Designing a small binder for the vanillate O-demethylase ferredoxin subunit

The target is the vanillate O-demethylase ferredoxin subunit from Pseudomonadota, possibly a single domain of it.

Target sequence: MHTPAPAAALPATEQAFELVLARSQIRLPVEPGESMADVLQLAGIAIDTLCEQGVCGTCATRWLAGAPDHRDSCLSAEEQATHVAVCCARSHGPTLTLDL

Starting binder sequence: DDIKDLFEILFDSDDIEVQLEAIAILIEILKKMGSERYKKLLKILKLMYRLLKEMEEADDGDDDDDGNRRSLLAIIKGLRRKARREYRKIIRN

A model of the two together, with the target as the first chain:
């Protein structure tokens, strides 16, 4: 039995990360328990949302840099190469850059 | 009533350092209260704090930083309006 490192086995401790908005260079913190969509909407950044469950694709937003943690069920692998569902996705890295 | 005074300072001051000080105290007070009623307001205040700090850091930059500063100010202004609205909801209940 190979037990992964305890912190790696429990994503419930989801790491905070920063969204970088490429067009403004503004950094927005995304805390555990917040979605990217939540933070973007709070900051007044226009995004489209419908289901907010990662199943409809309405919140797909182009990403430019980083390592997205895709959690949606609506984007193909090819779409995920350029877009991220901001209503449900997170980031494997400390930053994720969006084309906003 | 201390909370009310701090929010008035936050809402009416144009001085970044005054705003930062008021927000830091408000965050600590609201965290100690631990009420779910303040959860959204705390999110707004924390984001405002981070963006005000980000704006301070950018002020060391070149002329190109004027666009970043304007964008930050616009977001902060909207957050202040949202904070005022959330606070008014709380005190009415």
């Amino acid at each position: 039995m190979h037990t992964p490192a305890p912190a790696a086995a429990l994503p419930a401790t989801e790491q905070a990360f920063e969204l970088v908005l490429a067009r403004s260079q503004i950094r927005l913190p995304v805390e555990p328990g917040e979605s990217m969509a939540d933070v973007l909407q709070l900051a007044g950044i226009a995004i489209d949302t419908l289901c907010e469950q990662g199943v409809c694709g309405t919140c797909a937003t182009r990403w430019l840099a980083g390592a997205p943690d895709h959690r949606d069920s609506c984007l193909s692998a090819e779409e995920q190469a350029t877009h991220v569902a901001v209503c449900c996705a997170r980031s494997h890295g400390p930053t994720l850059t969006l084309d906003l | 009533d201390d909370i009310k005074d701090l929010f008035e300072i936050l809402f009416d001051s144009d001085d970044i350092e005054v705003q930062l000080e008021a927000i830091a105290i408000l965050i600590e007070i609201l965290k100690k209260m631990g009420s779910e009623r303040y959860k959204k307001l705390l999110k707004i205040l924390k984001l405002m704090y981070r963006l005000l700090k980000e704006m301070e850091e950018a002020d060391d930059g070149d002329d190109d930083d004027d666009g970043n500063r304007r964008s930050l100010l616009a977001i902060i202004k909207g957050l202040r309006r949202k904070a005022r609205r959330e606070y008014r909801k709380i005190i009415r209940n």

None of these binders has been made or assayed, and every structure and binding effect is a prediction.

Each step alters the template, the best design so far, which at first is the starting binder. The first change is Glu54→Tyr, in the binder's third helix. The glutamate rests against target Ile26 and Arg27 and hydrogen-bonds to the Arg27 backbone. When this change is applied, contact with the target should weaken greatly. The variant has no reliably modelled complex, so the template stays. A rigid aromatic ring probably cannot reach the target strand's backbone as the slender glutamate does.

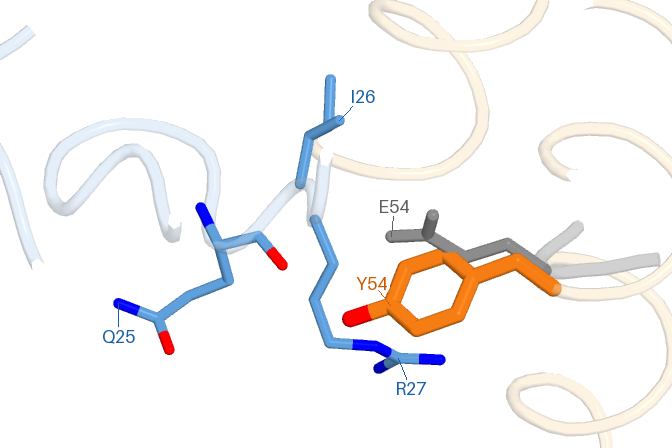
Glu54→Tyr overlaid on the template's pose near target Gln25, Ile26 and Arg27, with the old side chain gray, the new one orange and target residues blue. Each close-up shows one of several predicted models, with close polar atoms joined by dashes; the discussion ignores those that don't recur across predictions.

Lys46→Arg alters a third-helix residue that has no lasting contact with the target. This change in the binder is expected to leave affinity essentially intact. Arginine finds no partner either, and one positive charge simply replaces another. Lysine is retained.

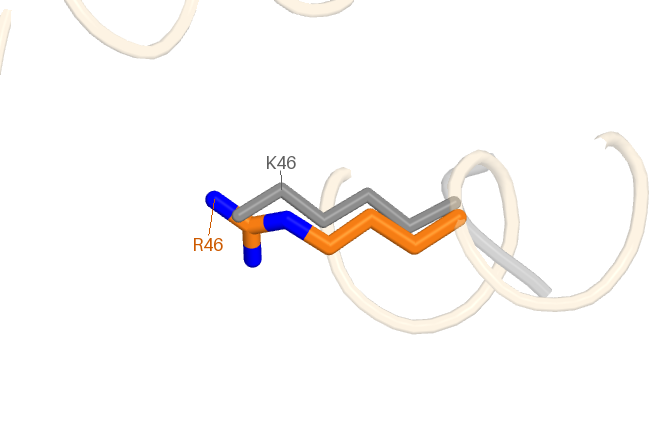
Lys46→Arg, with no target residue near enough to be drawn.

Ile44→Tyr and Ile75→Met come together. Ile44, in the third helix, leans on target Leu42, while Ile75, in the fourth, meets target Ala43. Taken as a pair, the changes appear to disfavor binding strongly in the prediction. No convincing bound arrangement emerges, and both isoleucines stay. Compact nonpolar side chains may suit this target helix better than a bulky phenol or a long, flexible methionine, though either change could be responsible.

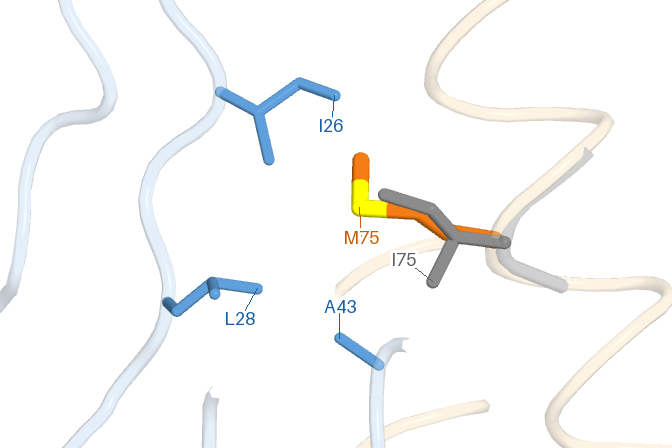
Ile75→Met overlaid on the template's pose, with target Ile26, Leu28 and Ala43.

Leu51→Ile rearranges a third-helix side chain that lies against target Leu28. Under this change, the predicted affinity moves sharply downward. The binder can no longer be placed with any certainty, and leucine is kept. The two residues are equal in size and similarly nonpolar, so shape is the likely cause: isoleucine branches next to the backbone, which alters its fit and suits a helix less well.

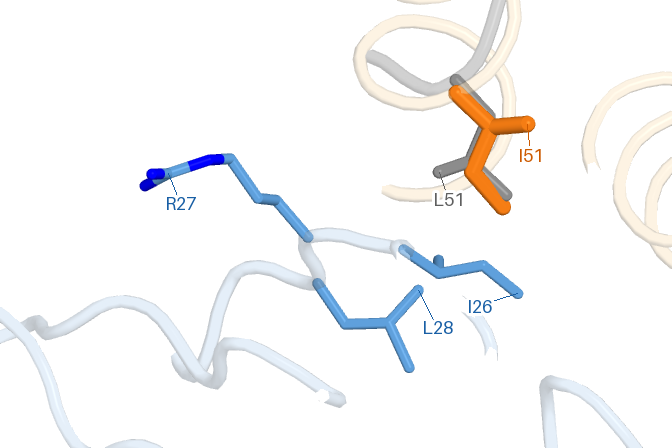
Leu51→Ile, with target Ile26, Arg27 and Leu28.

The next step combines Leu72→Ile and Lys82→Arg in the fourth helix. Leu72 sits against target Ile26, and Lys82 only grazes target Gln41 and Leu42. As long as both changes are included, the binder is predicted to underperform the template by a wide margin. The modelled complex becomes unreliable, and neither change is adopted. Moving the branch point at 72 may spoil the fit to Ile26, but the arginine's share cannot be separated.

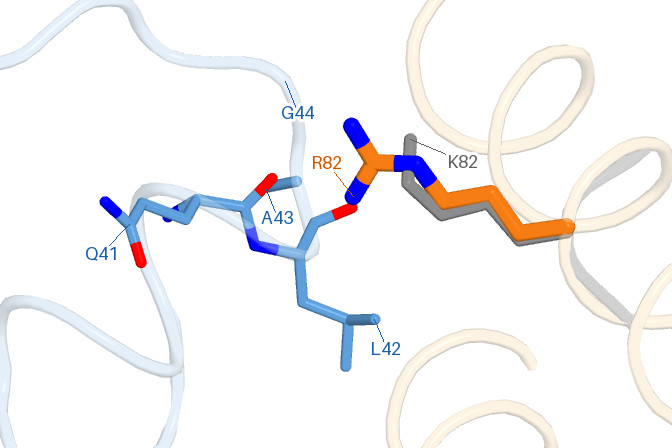
Lys82→Arg overlaid on the template's pose, with target Gln41, Leu42, Ala43 and Gly44.

Arg50→Tyr replaces a third-helix arginine whose contact is with target Pro29. The predicted binding outlook is positive. The tyrosine lies along target Glu18, Arg27, Leu28 and Pro29 and forms a hydrogen bond to Glu18, while binder Leu47 gains contact with target Ala43. A flat ring with a polar tip seems well suited here, since it can both cover the strand and reach the acid beside it. This variant becomes the template.

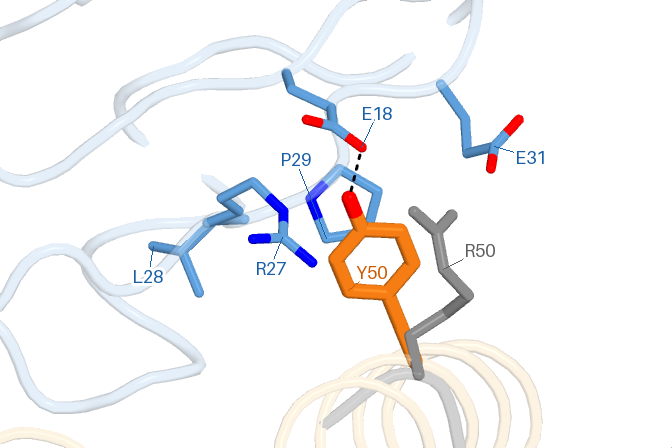
Arg50→Tyr, with target Glu18, Arg27, Leu28, Pro29 and Glu31.

Leu47→Arg concerns the residue one helical turn earlier, which now nestles among target Pro29, Leu42 and Ala43. When arginine is introduced, contact with the target should weaken severely. No dependable complex is found, and Leu47 remains. Its partners are all nonpolar, so a charged group would probably lose its surrounding water and receive little in return.

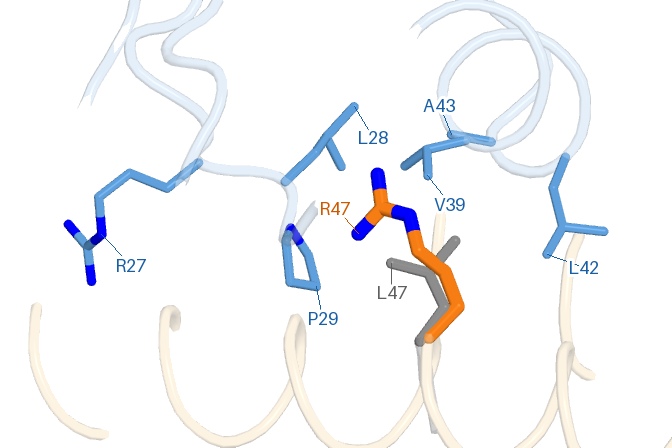
Leu47→Arg overlaid on the template's pose, with target Arg27, Leu28, Pro29, Val39, Leu42 and Ala43.

Lys40→Arg and Glu54→Gln are made together in the third helix. Lys40 has no regular partner on the target, whereas Glu54 contacts target Ile26 and Arg27 and bonds to the latter's backbone. These changes in the binder are expected to raise affinity. Arg40 just brushes target Leu42, and Gln54 keeps the backbone hydrogen bond and the packing against Arg27, though not against Ile26. Glutamine has the same reach without the charge and can both donate and accept hydrogen bonds, which may suit a strand backbone. Neither change is tested alone, so the gain belongs to the pair, and both enter the template.

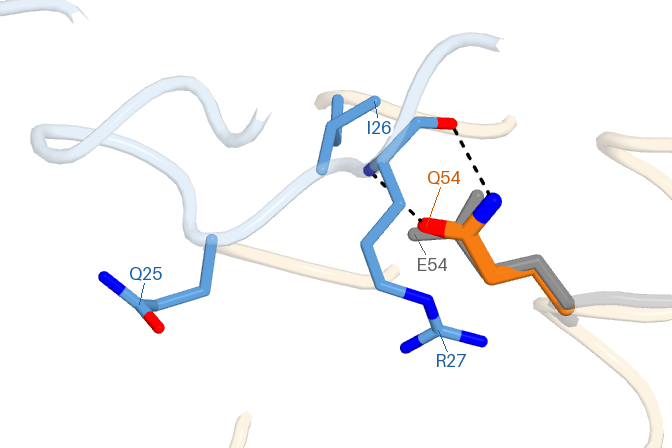
Glu54→Gln, with target Gln25, Ile26 and Arg27.

Asn68→Asp and Leu72→Val lie a turn apart in the fourth helix. Asn68 hydrogen-bonds to the backbone of target Ser24, in a loop, and Leu72 rests on target Ile26. Taken together, the changes appear to disfavor binding in the model. Asp68 loses the hydrogen bond and only skims Ser24 and Gln25, while Val72 still reaches Ile26. The cost may come from aspartate's inability to donate a hydrogen bond, from valine's smaller surface, or from both. The template stands.

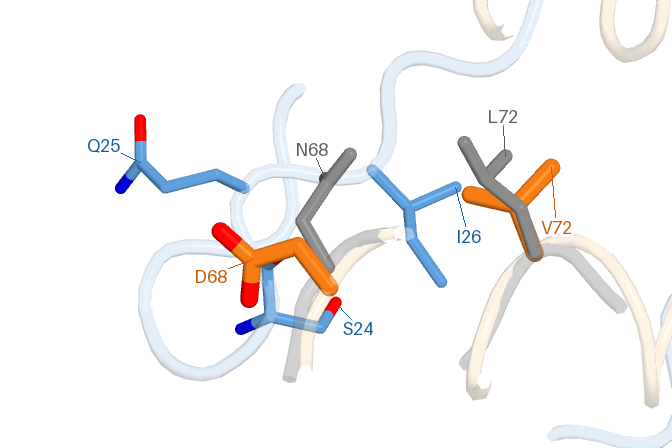
Asn68→Asp and Leu72→Val, with target Ser24, Gln25 and Ile26.

Gln54→Asn shortens by one carbon the side chain that lies against target Arg27 and bonds to its backbone. Under this change, the computed affinity moves steeply downward. Asparagine still hydrogen-bonds to Arg27, but the backbone bond and the packing are gone, and binder Tyr50 loses contact with target Leu28. The same amide on a shorter stem apparently cannot hold the helix in the same position against the strand. Glutamine stays.

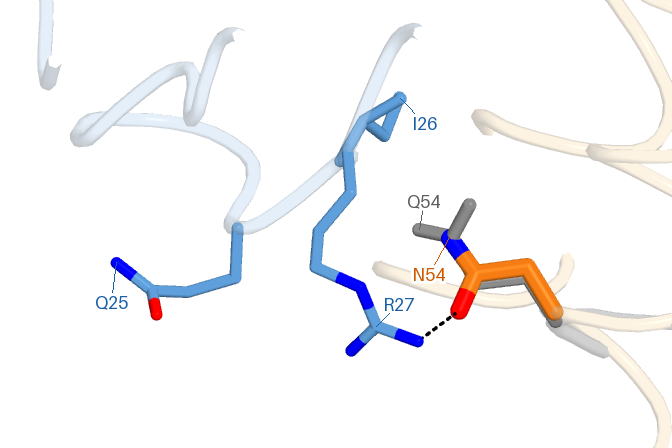
Gln54→Asn, with target Gln25, Ile26 and Arg27.

Asn68→Arg puts a long, positive side chain in place of the amide bonded to the target's Ser24 backbone. With this change included, the binder is predicted to track the template closely. The arginine gives up that bond, settles against target Gln25 and brings its charge near the like charge of target Arg27. New packing may offset these drawbacks, which suggests that the Ser24 bond is replaceable. Asparagine is kept.

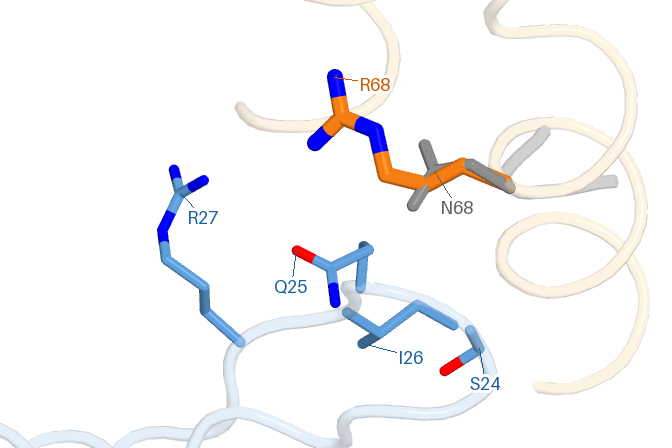
Asn68→Arg, with target Ser24, Gln25, Ile26 and Arg27.

Leu47→Asn and Gln54→Leu change the polarity of two third-helix sites in opposite directions. Leu47 contacts target Pro29, Leu42 and Ala43, and Gln54 bonds to the target's Arg27 backbone. The predicted binding outlook is strongly negative. The model yields no trustworthy complex, and the pair is discarded. Either change could account for this, since asparagine brings a polar group to an oily patch and leucine's side chain cannot form a hydrogen bond.

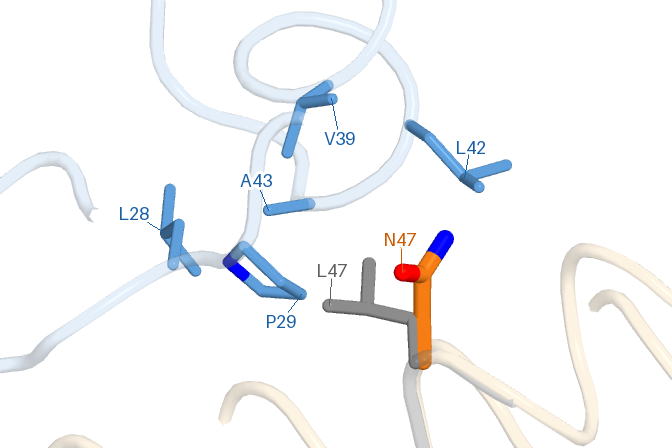
Leu47→Asn overlaid on the template's pose, with target Leu28, Pro29, Val39, Leu42 and Ala43.

Leu51→Asp and Leu72→Met involve both contacting helices. In the current template, Leu51 only lightly touches target Ile26, Arg27 and Leu28, and Leu72 presses on Ile26. When both are applied, contact with the target should weaken markedly. The binder's placement becomes uncertain, and both leucines remain. A charge beside nonpolar Ile26 and Leu28 is a plausible cause, although methionine may contribute too.

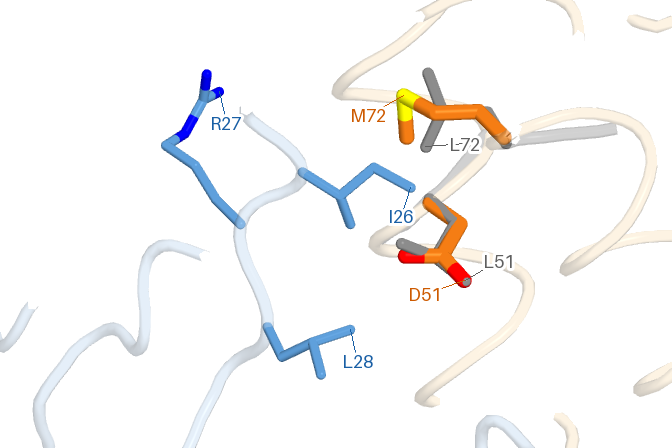
Leu51→Asp and Leu72→Met overlaid on the template's pose, with target Ile26, Arg27 and Leu28.

Gly78→Ser adds a small polar side chain at a fourth-helix position with no consistent target contact. This change in the binder is expected to leave affinity about where it is. Serine does not engage the target either, which probably explains the lack of effect. The template keeps glycine.

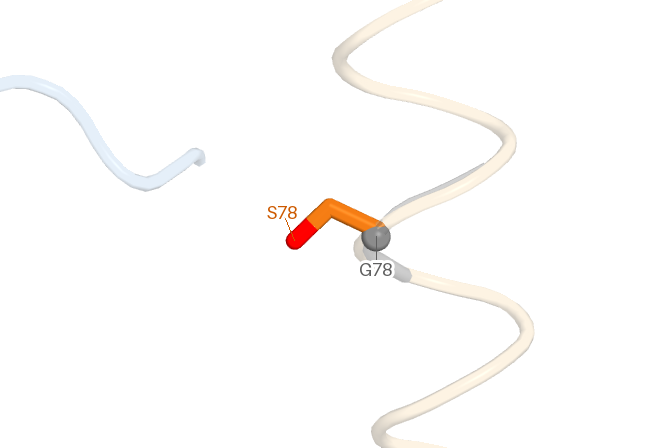
Gly78→Ser, with no target residue within drawing range.

Lys46→Arg returns, now in the template carrying Arg40, Tyr50 and Gln54, where the lysine still has no stable target partner. Taken on its own, the change appears binding-neutral in the prediction. Arginine again stays clear of the target, so the intervening changes seem to have given this position no new role. It is not carried forward.

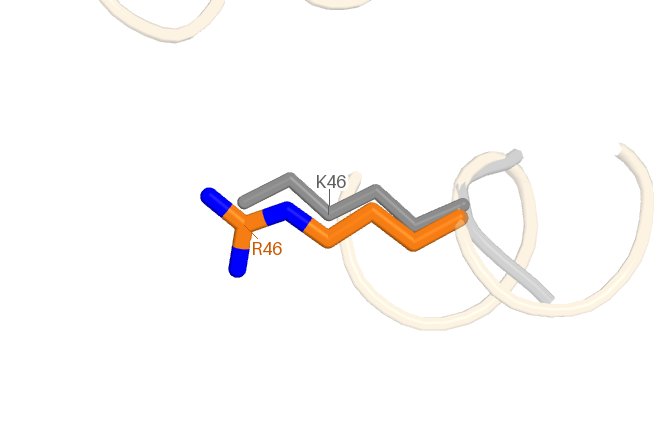
Lys46→Arg in the updated template, with no target residue close enough to show.

Tyr50→Arg and Leu51→Ser alter neighbors in the third helix. Tyr50 bonds to target Glu18 and covers Arg27, Leu28 and Pro29, while Leu51 sits at the edge of contact with target Ile26, Arg27 and Leu28. Under these changes, the modelled affinity moves far downward. Arg50 retains only Pro29, and Ser51 makes no lasting contact. Binder Leu47 loses target Ala43, and although binder Lys82 gains packing against target Leu42, this seems too little to replace the lost coverage of the strand. The template is unchanged.

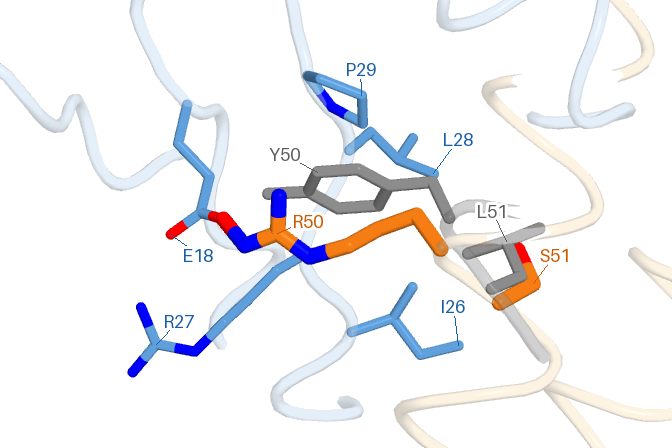
Tyr50→Arg and Leu51→Ser, with target Glu18, Ile26, Arg27, Leu28 and Pro29.

Glu57→Val replaces a third-helix glutamate that forms a salt bridge with target Arg27. With valine included, the binder is predicted to stay about level with the template. The salt bridge disappears and no contact replaces it. The charge pair probably adds little, as is common when water competes for both partners. Glutamate stays.

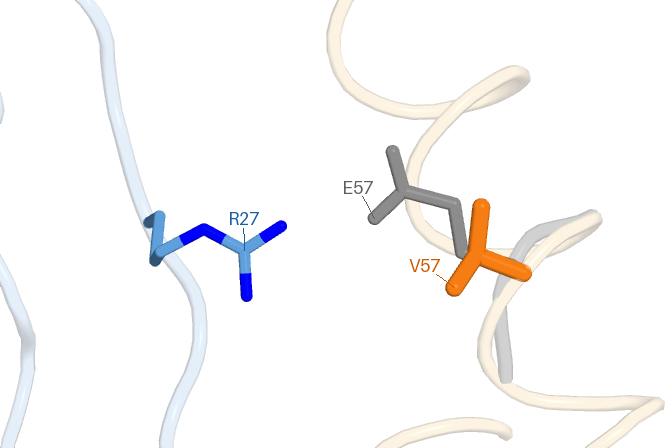
Glu57→Val, with target Arg27.

Tyr50→Arg is now made alone, removing the ring that spans target Arg27 to Pro29 and bonds to Glu18. The predicted binding outlook is negative. Arginine touches Pro29 and forms a salt bridge with target Glu31, but binder Leu47 again loses target Ala43. The new charge pair apparently cannot match the tyrosine's broad contact, so Tyr50 is kept. The decline is milder than when Leu51→Ser accompanies it, implying that Leu51 matters despite its light contacts, perhaps by supporting the surrounding packing.

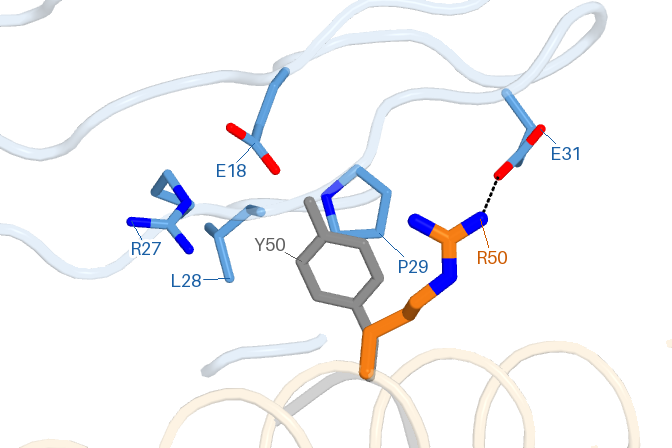
Tyr50→Arg, with target Glu18, Arg27, Leu28, Pro29 and Glu31.

The best design overall carries Lys40→Arg, Arg50→Tyr and Glu54→Gln. It is predicted to bind far better than the starting binder, and its interface is modelled with confidence.

Final binder sequence: DDIKDLFEILFDSDDIEVQLEAIAILIEILKKMGSERYKRLLKILKLMYYLLKQMEEADDGDDDDDGNRRSLLAIIKGLRRKARREYRKIIRN

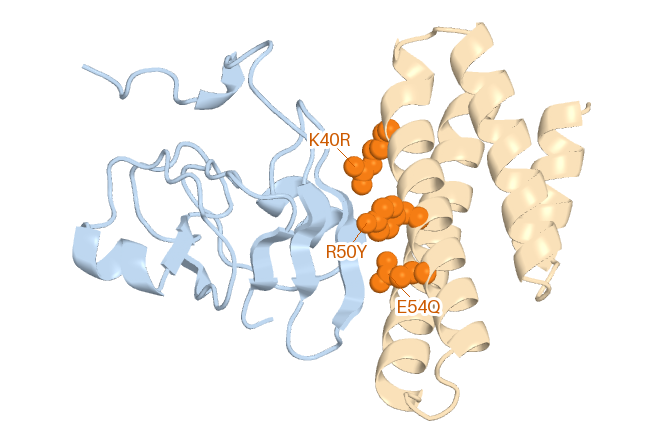
The whole final complex, with the target pale blue, the binder pale orange and the side chains that differ from the start as orange spheres.

The predictions favor a binder whose third and fourth helices cover the target's Ile26 to Pro29 strand and the nonpolar patch at Leu42 and Ala43. Along the strand, they favor tyrosine at binder position 50, lying flat and bonding to target Glu18, and a polar side chain at 54 long enough to reach the target's Arg27 backbone. Glutamine, accompanied by Arg40, serves best there. Nonpolar contact comes from binder Leu47 against target Pro29, Leu42 and Ala43, with Leu51 alongside. In the fourth helix, Ser71 and Leu72 meet target Ile26, Ile75 meets Ala43, and Leu79 meets Leu42. Binder Asn68 and Lys82 add hydrogen bonds to the target backbone at Ser24 and Leu42.

The predictions disfavor a charge at binder position 47, arginine at 50, isoleucine or serine at 51, and a shorter or aromatic residue at 54. Replacements at 44, 72, 75 and 82 fare poorly but appear only in pairs, so the case for keeping those residues is less direct. Positions 46, 57, 68 and 78 tolerate the single changes tried. Overall, close shape matching and well-placed hydrogen bonds are predicted to count for more on this target than salt bridges.